Engineering a nanobody against a Rhodobacterales antitoxin protein

The target is the antitoxin Xre/MbcA/ParS-like toxin-binding domain-containing protein from Rhodobacterales.

Target sequence: MDYRRCFAKRWRDFVCGNFRSPAHVAYVFDVDPKTAQNWWEGTNAPQGWVIARAISNEEIGPALIRHLGGQA

Starting nanobody, numbered sequentially along the chain: EVQLVESGGRLVRTGGSLRLSCAASGFTDGDFVAGWFRQAPGKEREVVAAILIDHGQTTHASFVKGRFTISRDNAKNTVYLQMNSLKPEDTAVYYCAAFELSSDSGGYFPLYWGQGTQVTVSS

The predicted pose of the binder on its target:
């Protein structure tokens, strides 16, 4: 897949690799289940506030920054 | 164009301190995550610390707990990494990076890298 949705796939890889399920994602980020499912399937990228919340989380923040900076 | 320039890396003795600077330019309006990464020879690049520029929230890797502190001076568009209690295993090239949260490229958030600054910690 060579198009404009590269970050949606990077975000999918992050959540699939660091969470146990879409339900776990929905709980941690306090988003509705459909939003979490879309992230899990790689169809949507998160908005900036989601990234900010993730950075602020002591357990998730380092993992996210590692993911964004490491495997590009 | 966004540019990041690191400085301050040098040779220091074990137990010493050093402050790295990352001067940023070319940013548009928006919120950014800025951070420090490091890469030792033969090892993967690893995150050291990050800061949410607009809010000042920080995160640090566990291996630097209590030793390194990221900070910023928004008036100078500069991010700092204060490194204390340095150890030989901290020897690496340190890279500044920034991630723009307000990119409108369909959810694509470009990551910008500096060229790195060498930190060497001697026994």
């Amino acid at each position: 897949m060579d198009y404009r949705r590269c970050f949606a796939k990077r975000w999918r890889d992050f959540v699939c690799g660091n969470f146990r399920s879409p339900a776990h994602v929905a709980y941690v980020f306090d988003v509705d289940p459909k939003t979490a499912q879309n992230w899990w399937e790689g169809t949507n990228a998160p908005q900036g506030w989601v990234i900010a919340r993730a950075i602020s989380n002591e357990e998730i923040g380092p993992a996210l920054i590692r993911h964004l900076g490491g495997q590009a | 164009e966004v540019q990041l320039v690191e400085s301050g890396g040098r040779l220091v003795r074990t137990g010493g301190s050093l402050r790295l600077s990352c001067a940023a330019s070319g940013f548009t309006d928006g919120d950014f995550v800025a951070g420090w990464f490091r890469q030792a020879p033969g090892k993967e690049r690893e995150v050291v610390a990050a800061i949410l520029i607009d809010h000042g929230q920080t995160t640090h890797a566990s291996f630097v707990k209590g030793r390194f502190t990221i900070s910023r001076d928004n008036a100078k568009n500069t991010v700092y990494l204060q490194m204390n209690s340095l150890k030989p295993e901290d020897t690496a090239v340190y890279y500044c990076a920034a991630f723009e949260l307000s990119s409108d490229s369909g959810g694509y958030f470009p990551l910008y890298w500096g060229q790195g600054t060498q930190v060497t910690v001697s026994s």

All structures and binding effects described here are predicted by computation, and none has been measured.

The first round combines L52G, F99M and L111K. With these replacements, the target is predicted to find the binder a looser partner. In the starting binder, Leu52 of CDR2 rests on target Ala52, while in CDR3 Phe99 lies against target Phe7 and Leu68, and Leu111 grazes target Leu68 and Gly69. The variant cannot be placed reliably. Lost hydrophobic surface is a plausible cause, though no single replacement can be blamed. The starting design remains the parent sequence.

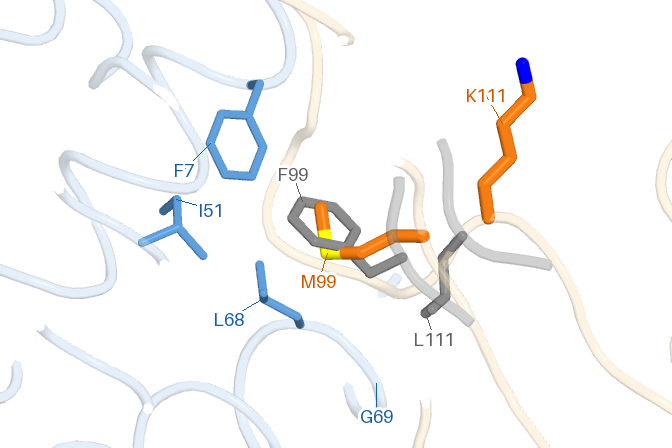
F99M and L111K, overlaid on the parent's pose near target Phe7, Ile51, Leu68 and Gly69, with old side chains gray, new ones orange and target residues blue. In every panel, a dashed line is a polar contact in that particular model; the discussion ignores those that don't recur across predictions.

Round two makes S105R in CDR3, and recognition of the target is expected to continue essentially unaltered. Binder Ser105 has no lasting contact, and arginine only brushes target Tyr3, which suggests that the position contributes little. Serine stays.

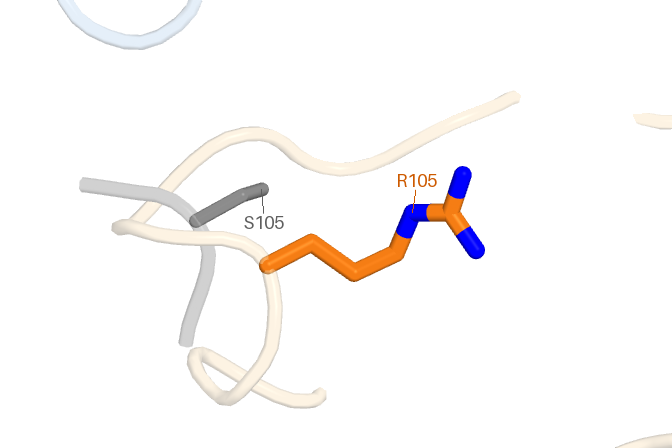
S105R, with no target residue close enough to be drawn.

Round three tests P110Y, also in CDR3, and the predicted binding verdict is greatly improved. Proline has no stable partner, whereas tyrosine lies against target Arg4. Elsewhere, binder Tyr108 also reaches that arginine, binder Phe99 gains target Ile65, and binder Gly107 forms a backbone-to-backbone hydrogen bond with target Phe7. Aromatic rings pair well with arginine, and removing proline's backbone constraint may also let the loop settle against the target. P110Y enters the parent sequence.

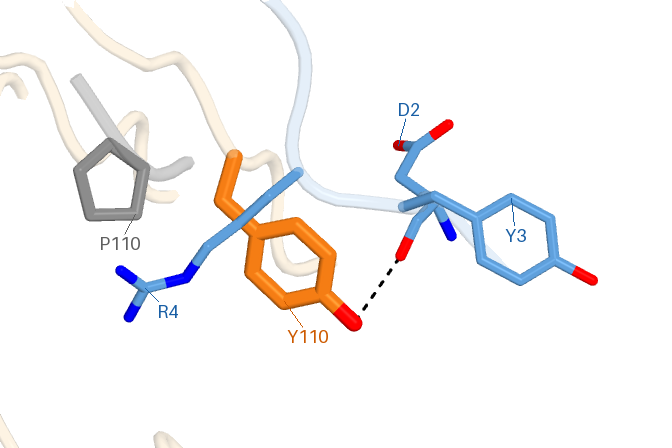
P110Y beside target Asp2, Tyr3 and Arg4.

In round four, the binder with F109L is predicted to underperform the parent sequence. Phe109 of CDR3 presses against target Arg5, Phe7 and Arg10, and its backbone hydrogen bonds to that of Arg5. Leucine merely skims target Arg10 and Leu68. In this background, the broad ring appears better suited to a patch of aromatic and arginine side chains, and it is retained.

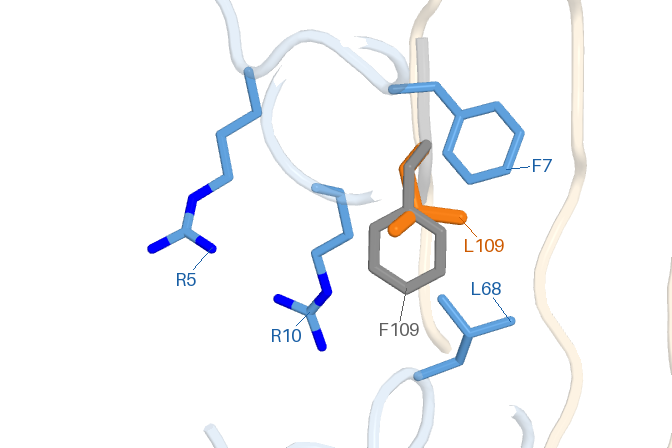
F109L among target Arg5, Phe7, Arg10 and Leu68.

Round five brings together Q57S, Y108G and F109L, and the computed verdict is unfavorable. In CDR2, Ser57 keeps glutamine's contact with target Ala52 and adds a hydrogen bond to target Ser56. However, binder Gly108 gives up tyrosine's packing on target Arg4, Leu109 loses target Phe7 while preserving the backbone bond, and Phe99 loses target Ile65. The CDR3 losses probably outweigh the CDR2 gain, and the parent sequence stands.

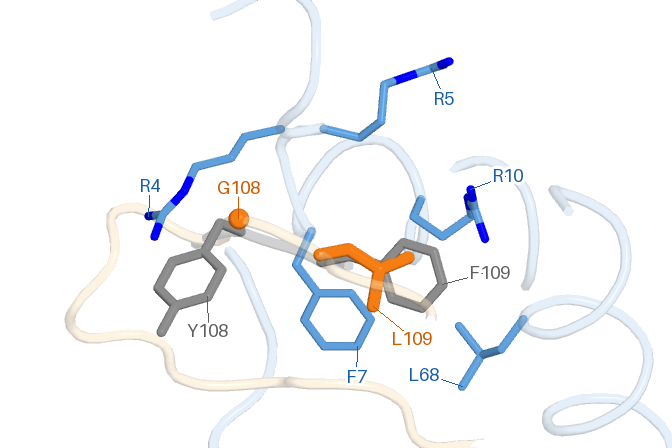
F109L and Y108G near target Arg4, Arg5, Phe7, Arg10 and Leu68.

In round six, L52Y is predicted to help binding. Binder Leu52 covers target Ala52 and Ile55, and tyrosine extends that coverage to target Gly48 and Ile51. Glycine and alanine leave room on a helix surface, which the larger ring plausibly fills. Although binder Phe109 loses its contact with target Arg10, L52Y joins P110Y in the parent sequence.

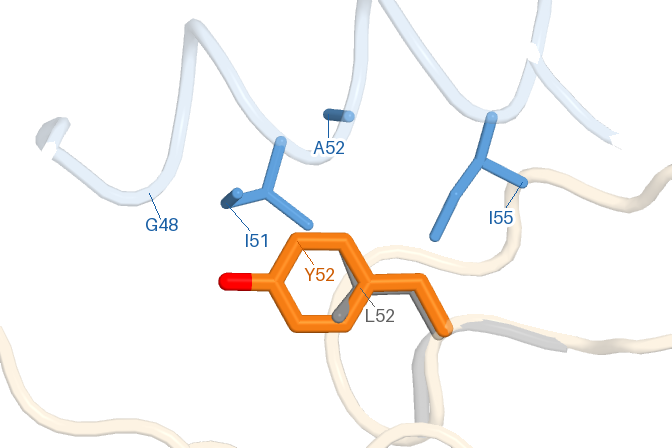
L52Y beside target Gly48, Ile51, Ala52 and Ile55.

If T59S, L101Q and S102T are engineered in, as in round seven, the target is expected to find the binder a much looser partner. Thr59 of CDR2 sits against target Ile55 and Gly61, which serine only grazes. In CDR3, Gln101 loses leucine's contact with target Phe7, and Thr102 lacks even serine's faint contacts. The binder shifts, and its Phe99 and Phe109 lose target Ile65 and Leu68, respectively. Reduced nonpolar packing in both loops may be responsible. None of these replacements is kept.

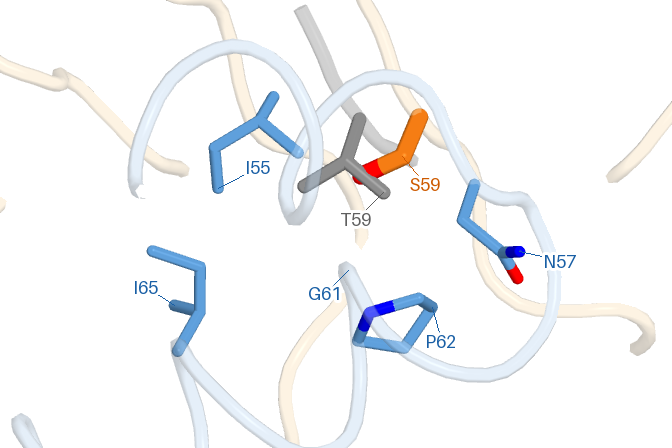
T59S near target Ile55, Asn57, Gly61, Pro62 and Ile65.

Round eight repeats F109L, now with binder Tyr52 present, and predicted recognition stays about the same. Phenylalanine contacts target Phe7 and Leu68 and makes the backbone bond to target Arg5, whereas leucine rests on target Arg10. These contacts do not readily explain why the penalty of round four disappears, but the comparison shows that a replacement's effect can depend on its background. The parent sequence is unchanged.

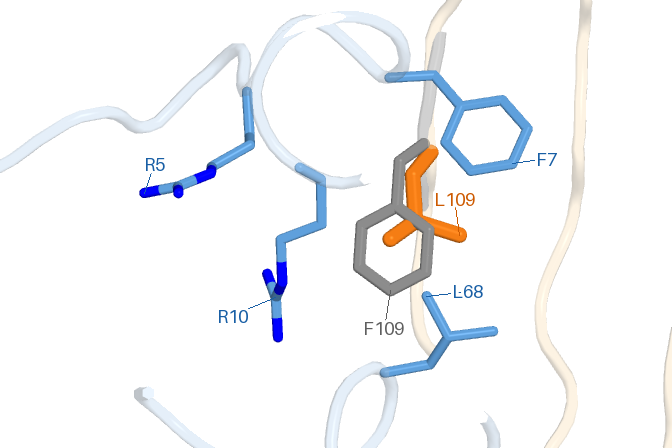
F109L with target Arg5, Phe7, Arg10 and Leu68.

For V33I, S102P and F109L in round nine, the modelled binding verdict is improved. Ile33 of CDR1 meets target Ile55, as valine does. Binder Pro102 settles on target Phe7, which serine only brushes, and Leu109 holds target Phe7 and Leu68 without the backbone bond. Elsewhere in the binder, His55 gains target Ala52, Tyr108 gains target Arg5 and Cys6, and Trp113 loses target Gly69. Since F109L alone is neutral in this background, the gain presumably involves isoleucine's extra bulk, proline's stiffening of the loop, or the combination. All three replacements pass into the parent sequence.

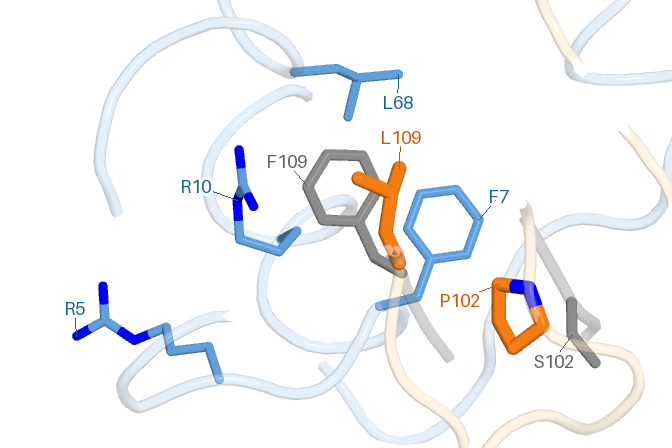
F109L and S102P near target Arg5, Phe7, Arg10 and Leu68.

In round ten, the binder with Q57K is computed to roughly match the parent sequence. Binder Gln57 lies along target Ala52 and Ile55, and lysine keeps only the alanine. Its aliphatic stem may be an adequate substitute, while its charge finds no evident partner. Glutamine is retained.

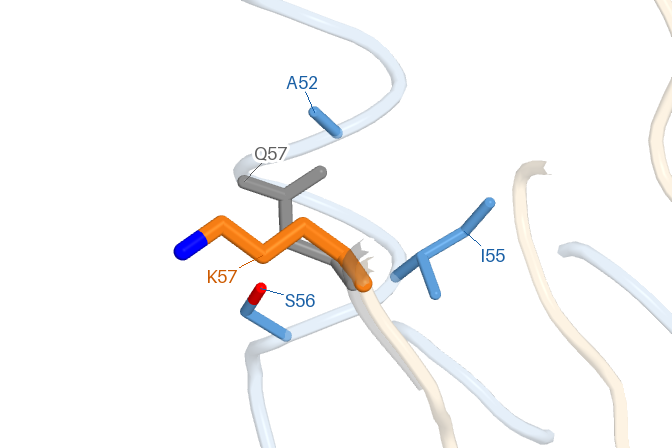
Q57K beside target Ala52, Ile55 and Ser56.

Looking at S105P in round eleven, the predicted verdict is neutral. Binder Ser105 now hovers near target Cys6, Ala8 and the loop from Thr43 to Ala45, and proline makes similarly faint contact with target Ala8 and Ala45. Binder His55 loses target Ala52 at no apparent cost. As in round two, position 105 seems peripheral, and serine stays.

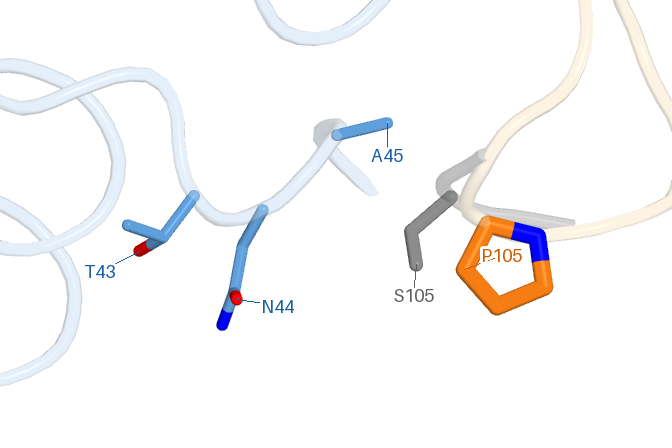
S105P near target Thr43, Asn44 and Ala45.

Round twelve introduces F99R, L109R and L111K, which together are predicted to hinder binding severely. The original CDR3 side chains collectively cover target Phe7, Ile65, Leu68 and Gly69, and the variant has no dependable binding geometry. Burying charges on this nonpolar surface would be costly, and clustered positive groups may repel one another. The replacements are discarded.

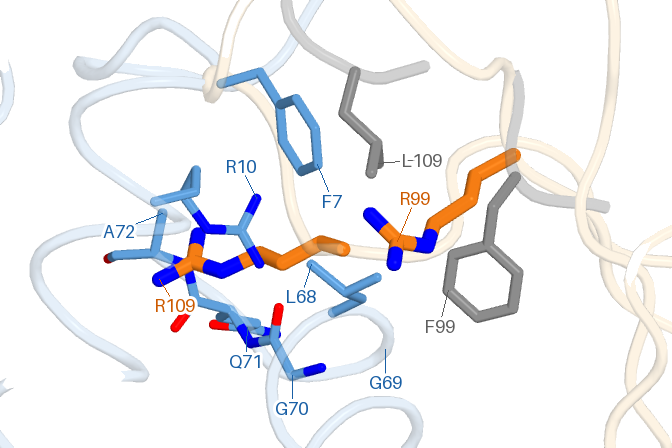
F99R and L109R, overlaid on the parent's pose near target Phe7, Arg10, Leu68 and Gly69.

With H55G, Q57K and P102S in round thirteen, the target is expected to find the binder a looser partner. In CDR2, Gly55 loses histidine's contact with target Ala52, and Lys57 only skims that helix. Binder Ser102 gives up proline's hold on target Phe7. New CDR3 contacts with target Asp2, Tyr3 and Arg5 evidently do not compensate. Because Q57K alone is neutral, suspicion falls on the other replacements, whose effects cannot be separated. The parent sequence stands.

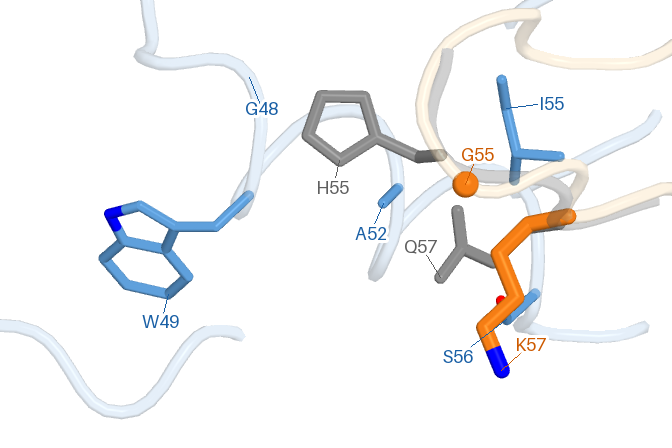
Q57K and H55G near target Gly48, Trp49, Ala52, Ile55 and Ser56.

When Y108F is made in round fourteen, modelled recognition continues much as before. Phenylalanine preserves tyrosine's packing against target Arg5 and Cys6 and also reaches target Arg4. The hydroxyl group therefore seems dispensable, but with no clear gain, the binder keeps Tyr108.

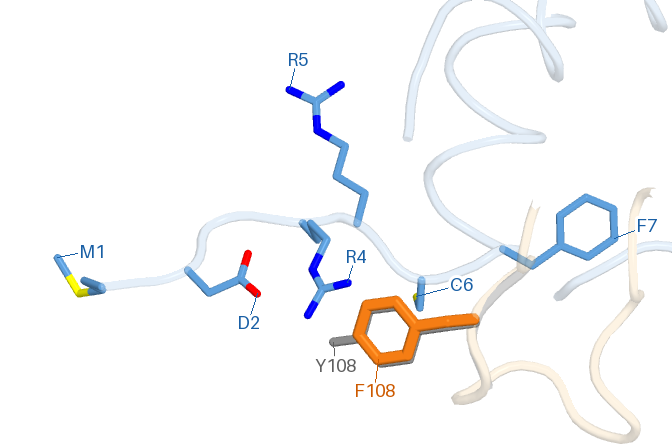
Y108F near target Arg4, Arg5, Cys6 and Phe7.

Round fifteen combines F99Y, Y108E and L109F, and the predicted binding verdict is worsened. Binder Tyr99 keeps phenylalanine's contacts and adds a hydrogen bond to the backbone of target Ile65. Binder Glu108 trades target Cys6 for Met1, while Phe109 regains target Arg5 and Arg10 but leaves Leu68. Binder His55 also loses target Ala52. The contacts give no clear explanation, although stripping water from the new polar groups may cost more than they return. The set is not carried forward.

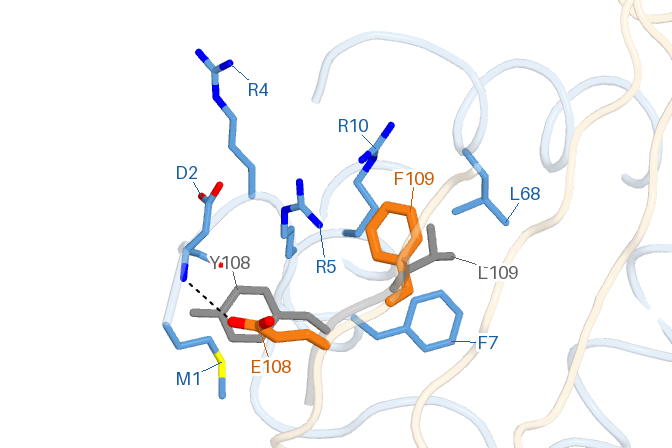
L109F and Y108E near target Met1, Arg5, Phe7, Arg10 and Leu68.

In round sixteen, the binder with I33Y is predicted to fall far short of the parent sequence. Binder Ile33 abuts target Ile55, and with tyrosine there the complex cannot be modelled with confidence. Valine and isoleucine both fit, so the site probably lacks room for a long aromatic side chain with a polar tip. Isoleucine stays.

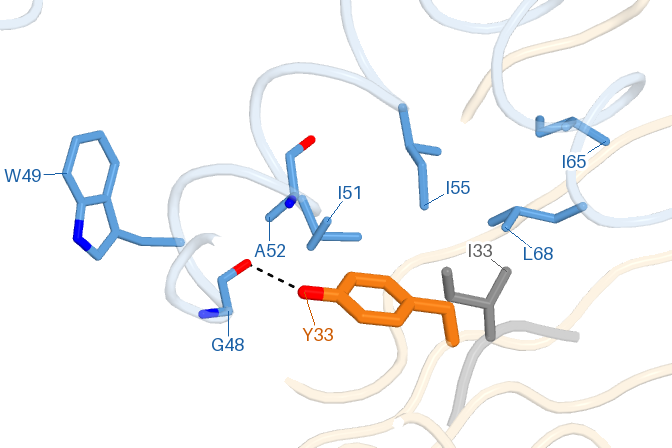
I33Y near target Ile51, Ala52, Ile55, Ile65 and Leu68.

Turning to Y52K, T59D and L109R in round seventeen, the computed verdict is strongly unfavorable. In the parent sequence, Tyr52 covers the target helix from Gly48 to Ile55, Thr59 contacts target Ile55 and Gly61 and hydrogen bonds to the Ile55 backbone, and Leu109 meets target Phe7 and Leu68. No trustworthy arrangement emerges for the variant. Each replacement brings charge to a largely nonpolar patch, a likely shared cause, and none is adopted.

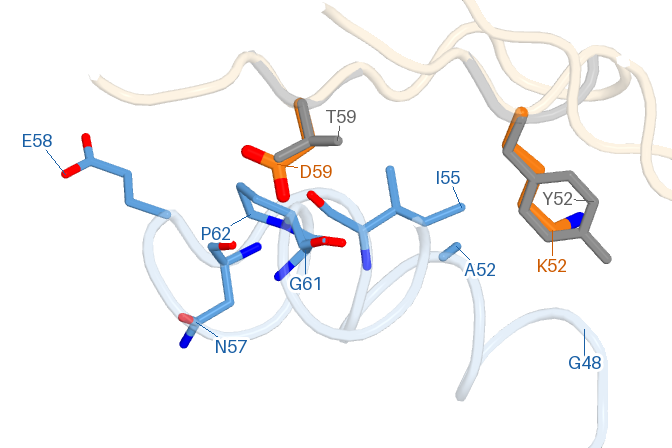
T59D and Y52K, overlaid on the parent's pose near target Gly48, Ala52, Ile55 and Gly61.

In round eighteen, F99S, Y108R and L109K are together expected to hinder binding greatly. Serine removes the ring that covers target Ile65, Leu68 and Gly69. Arginine puts positive charge where the binder meets target Arg5, and lysine does so where it meets target Phe7 and Leu68. Lost packing and misplaced charge are reasonable inferences, although the variant's position is too uncertain to assign contacts. The parent sequence is retained.

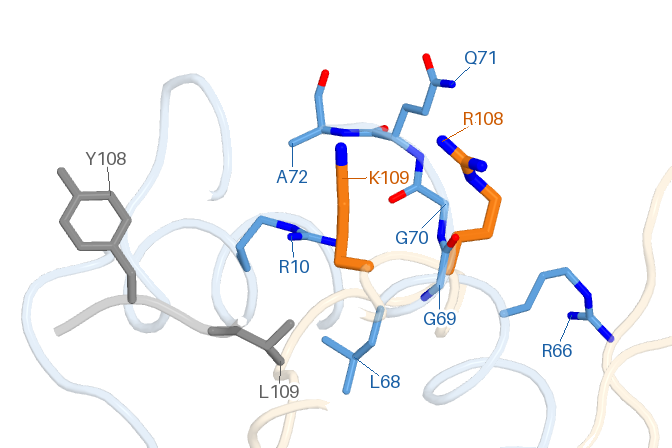
L109K and Y108R, overlaid on the parent's pose near target Arg10, Arg66, Leu68 and Gly69.

The best design overall is the one from round nine, carrying V33I, L52Y, S102P, F109L and P110Y. It is predicted to bind far better than the starting nanobody, and its interface is modelled with confidence.

Final sequence: EVQLVESGGRLVRTGGSLRLSCAASGFTDGDFIAGWFRQAPGKEREVVAAIYIDHGQTTHASFVKGRFTISRDNAKNTVYLQMNSLKPEDTAVYYCAAFELPSDSGGYLYLYWGQGTQVTVSS

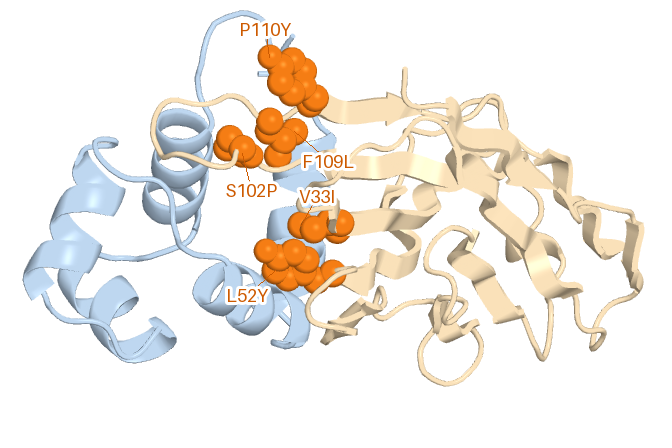
The whole final complex, with the target pale blue, the binder pale orange and side chains that differ from the start as orange spheres.

The predictions favor a binder that covers target Phe7 and the helical surfaces around target Ile55, Ile65 and Leu68 with well-fitted, uncharged side chains. Around target Ile55, this means a compact branched residue at binder position 33, a tyrosine at 52 and a threonine at 59, flanked by His55 and Gln57. Binder Phe37, Val47 and Ala50, never varied here, provide nonpolar cover for target Ile65.

In CDR3, the predictions favor hydrophobic Phe99, Leu101, Pro102 and Leu111, leucine or phenylalanine at 109 according to background, an aromatic ring at 108, and a backbone hydrogen bond from Gly107 to target Phe7. Tyrosine in place of proline at 110 gives the largest predicted gain, yet it is not among the final design's steady contacts, so it may act through loop shape. Binder position 105 tolerates both replacements tried, and 57 accepts lysine. The changes to avoid are a bulky ring at 33 and, judging from combined replacements only, smaller or more polar side chains in the packed core, especially charges at 52, 59, 99, 109 and 111.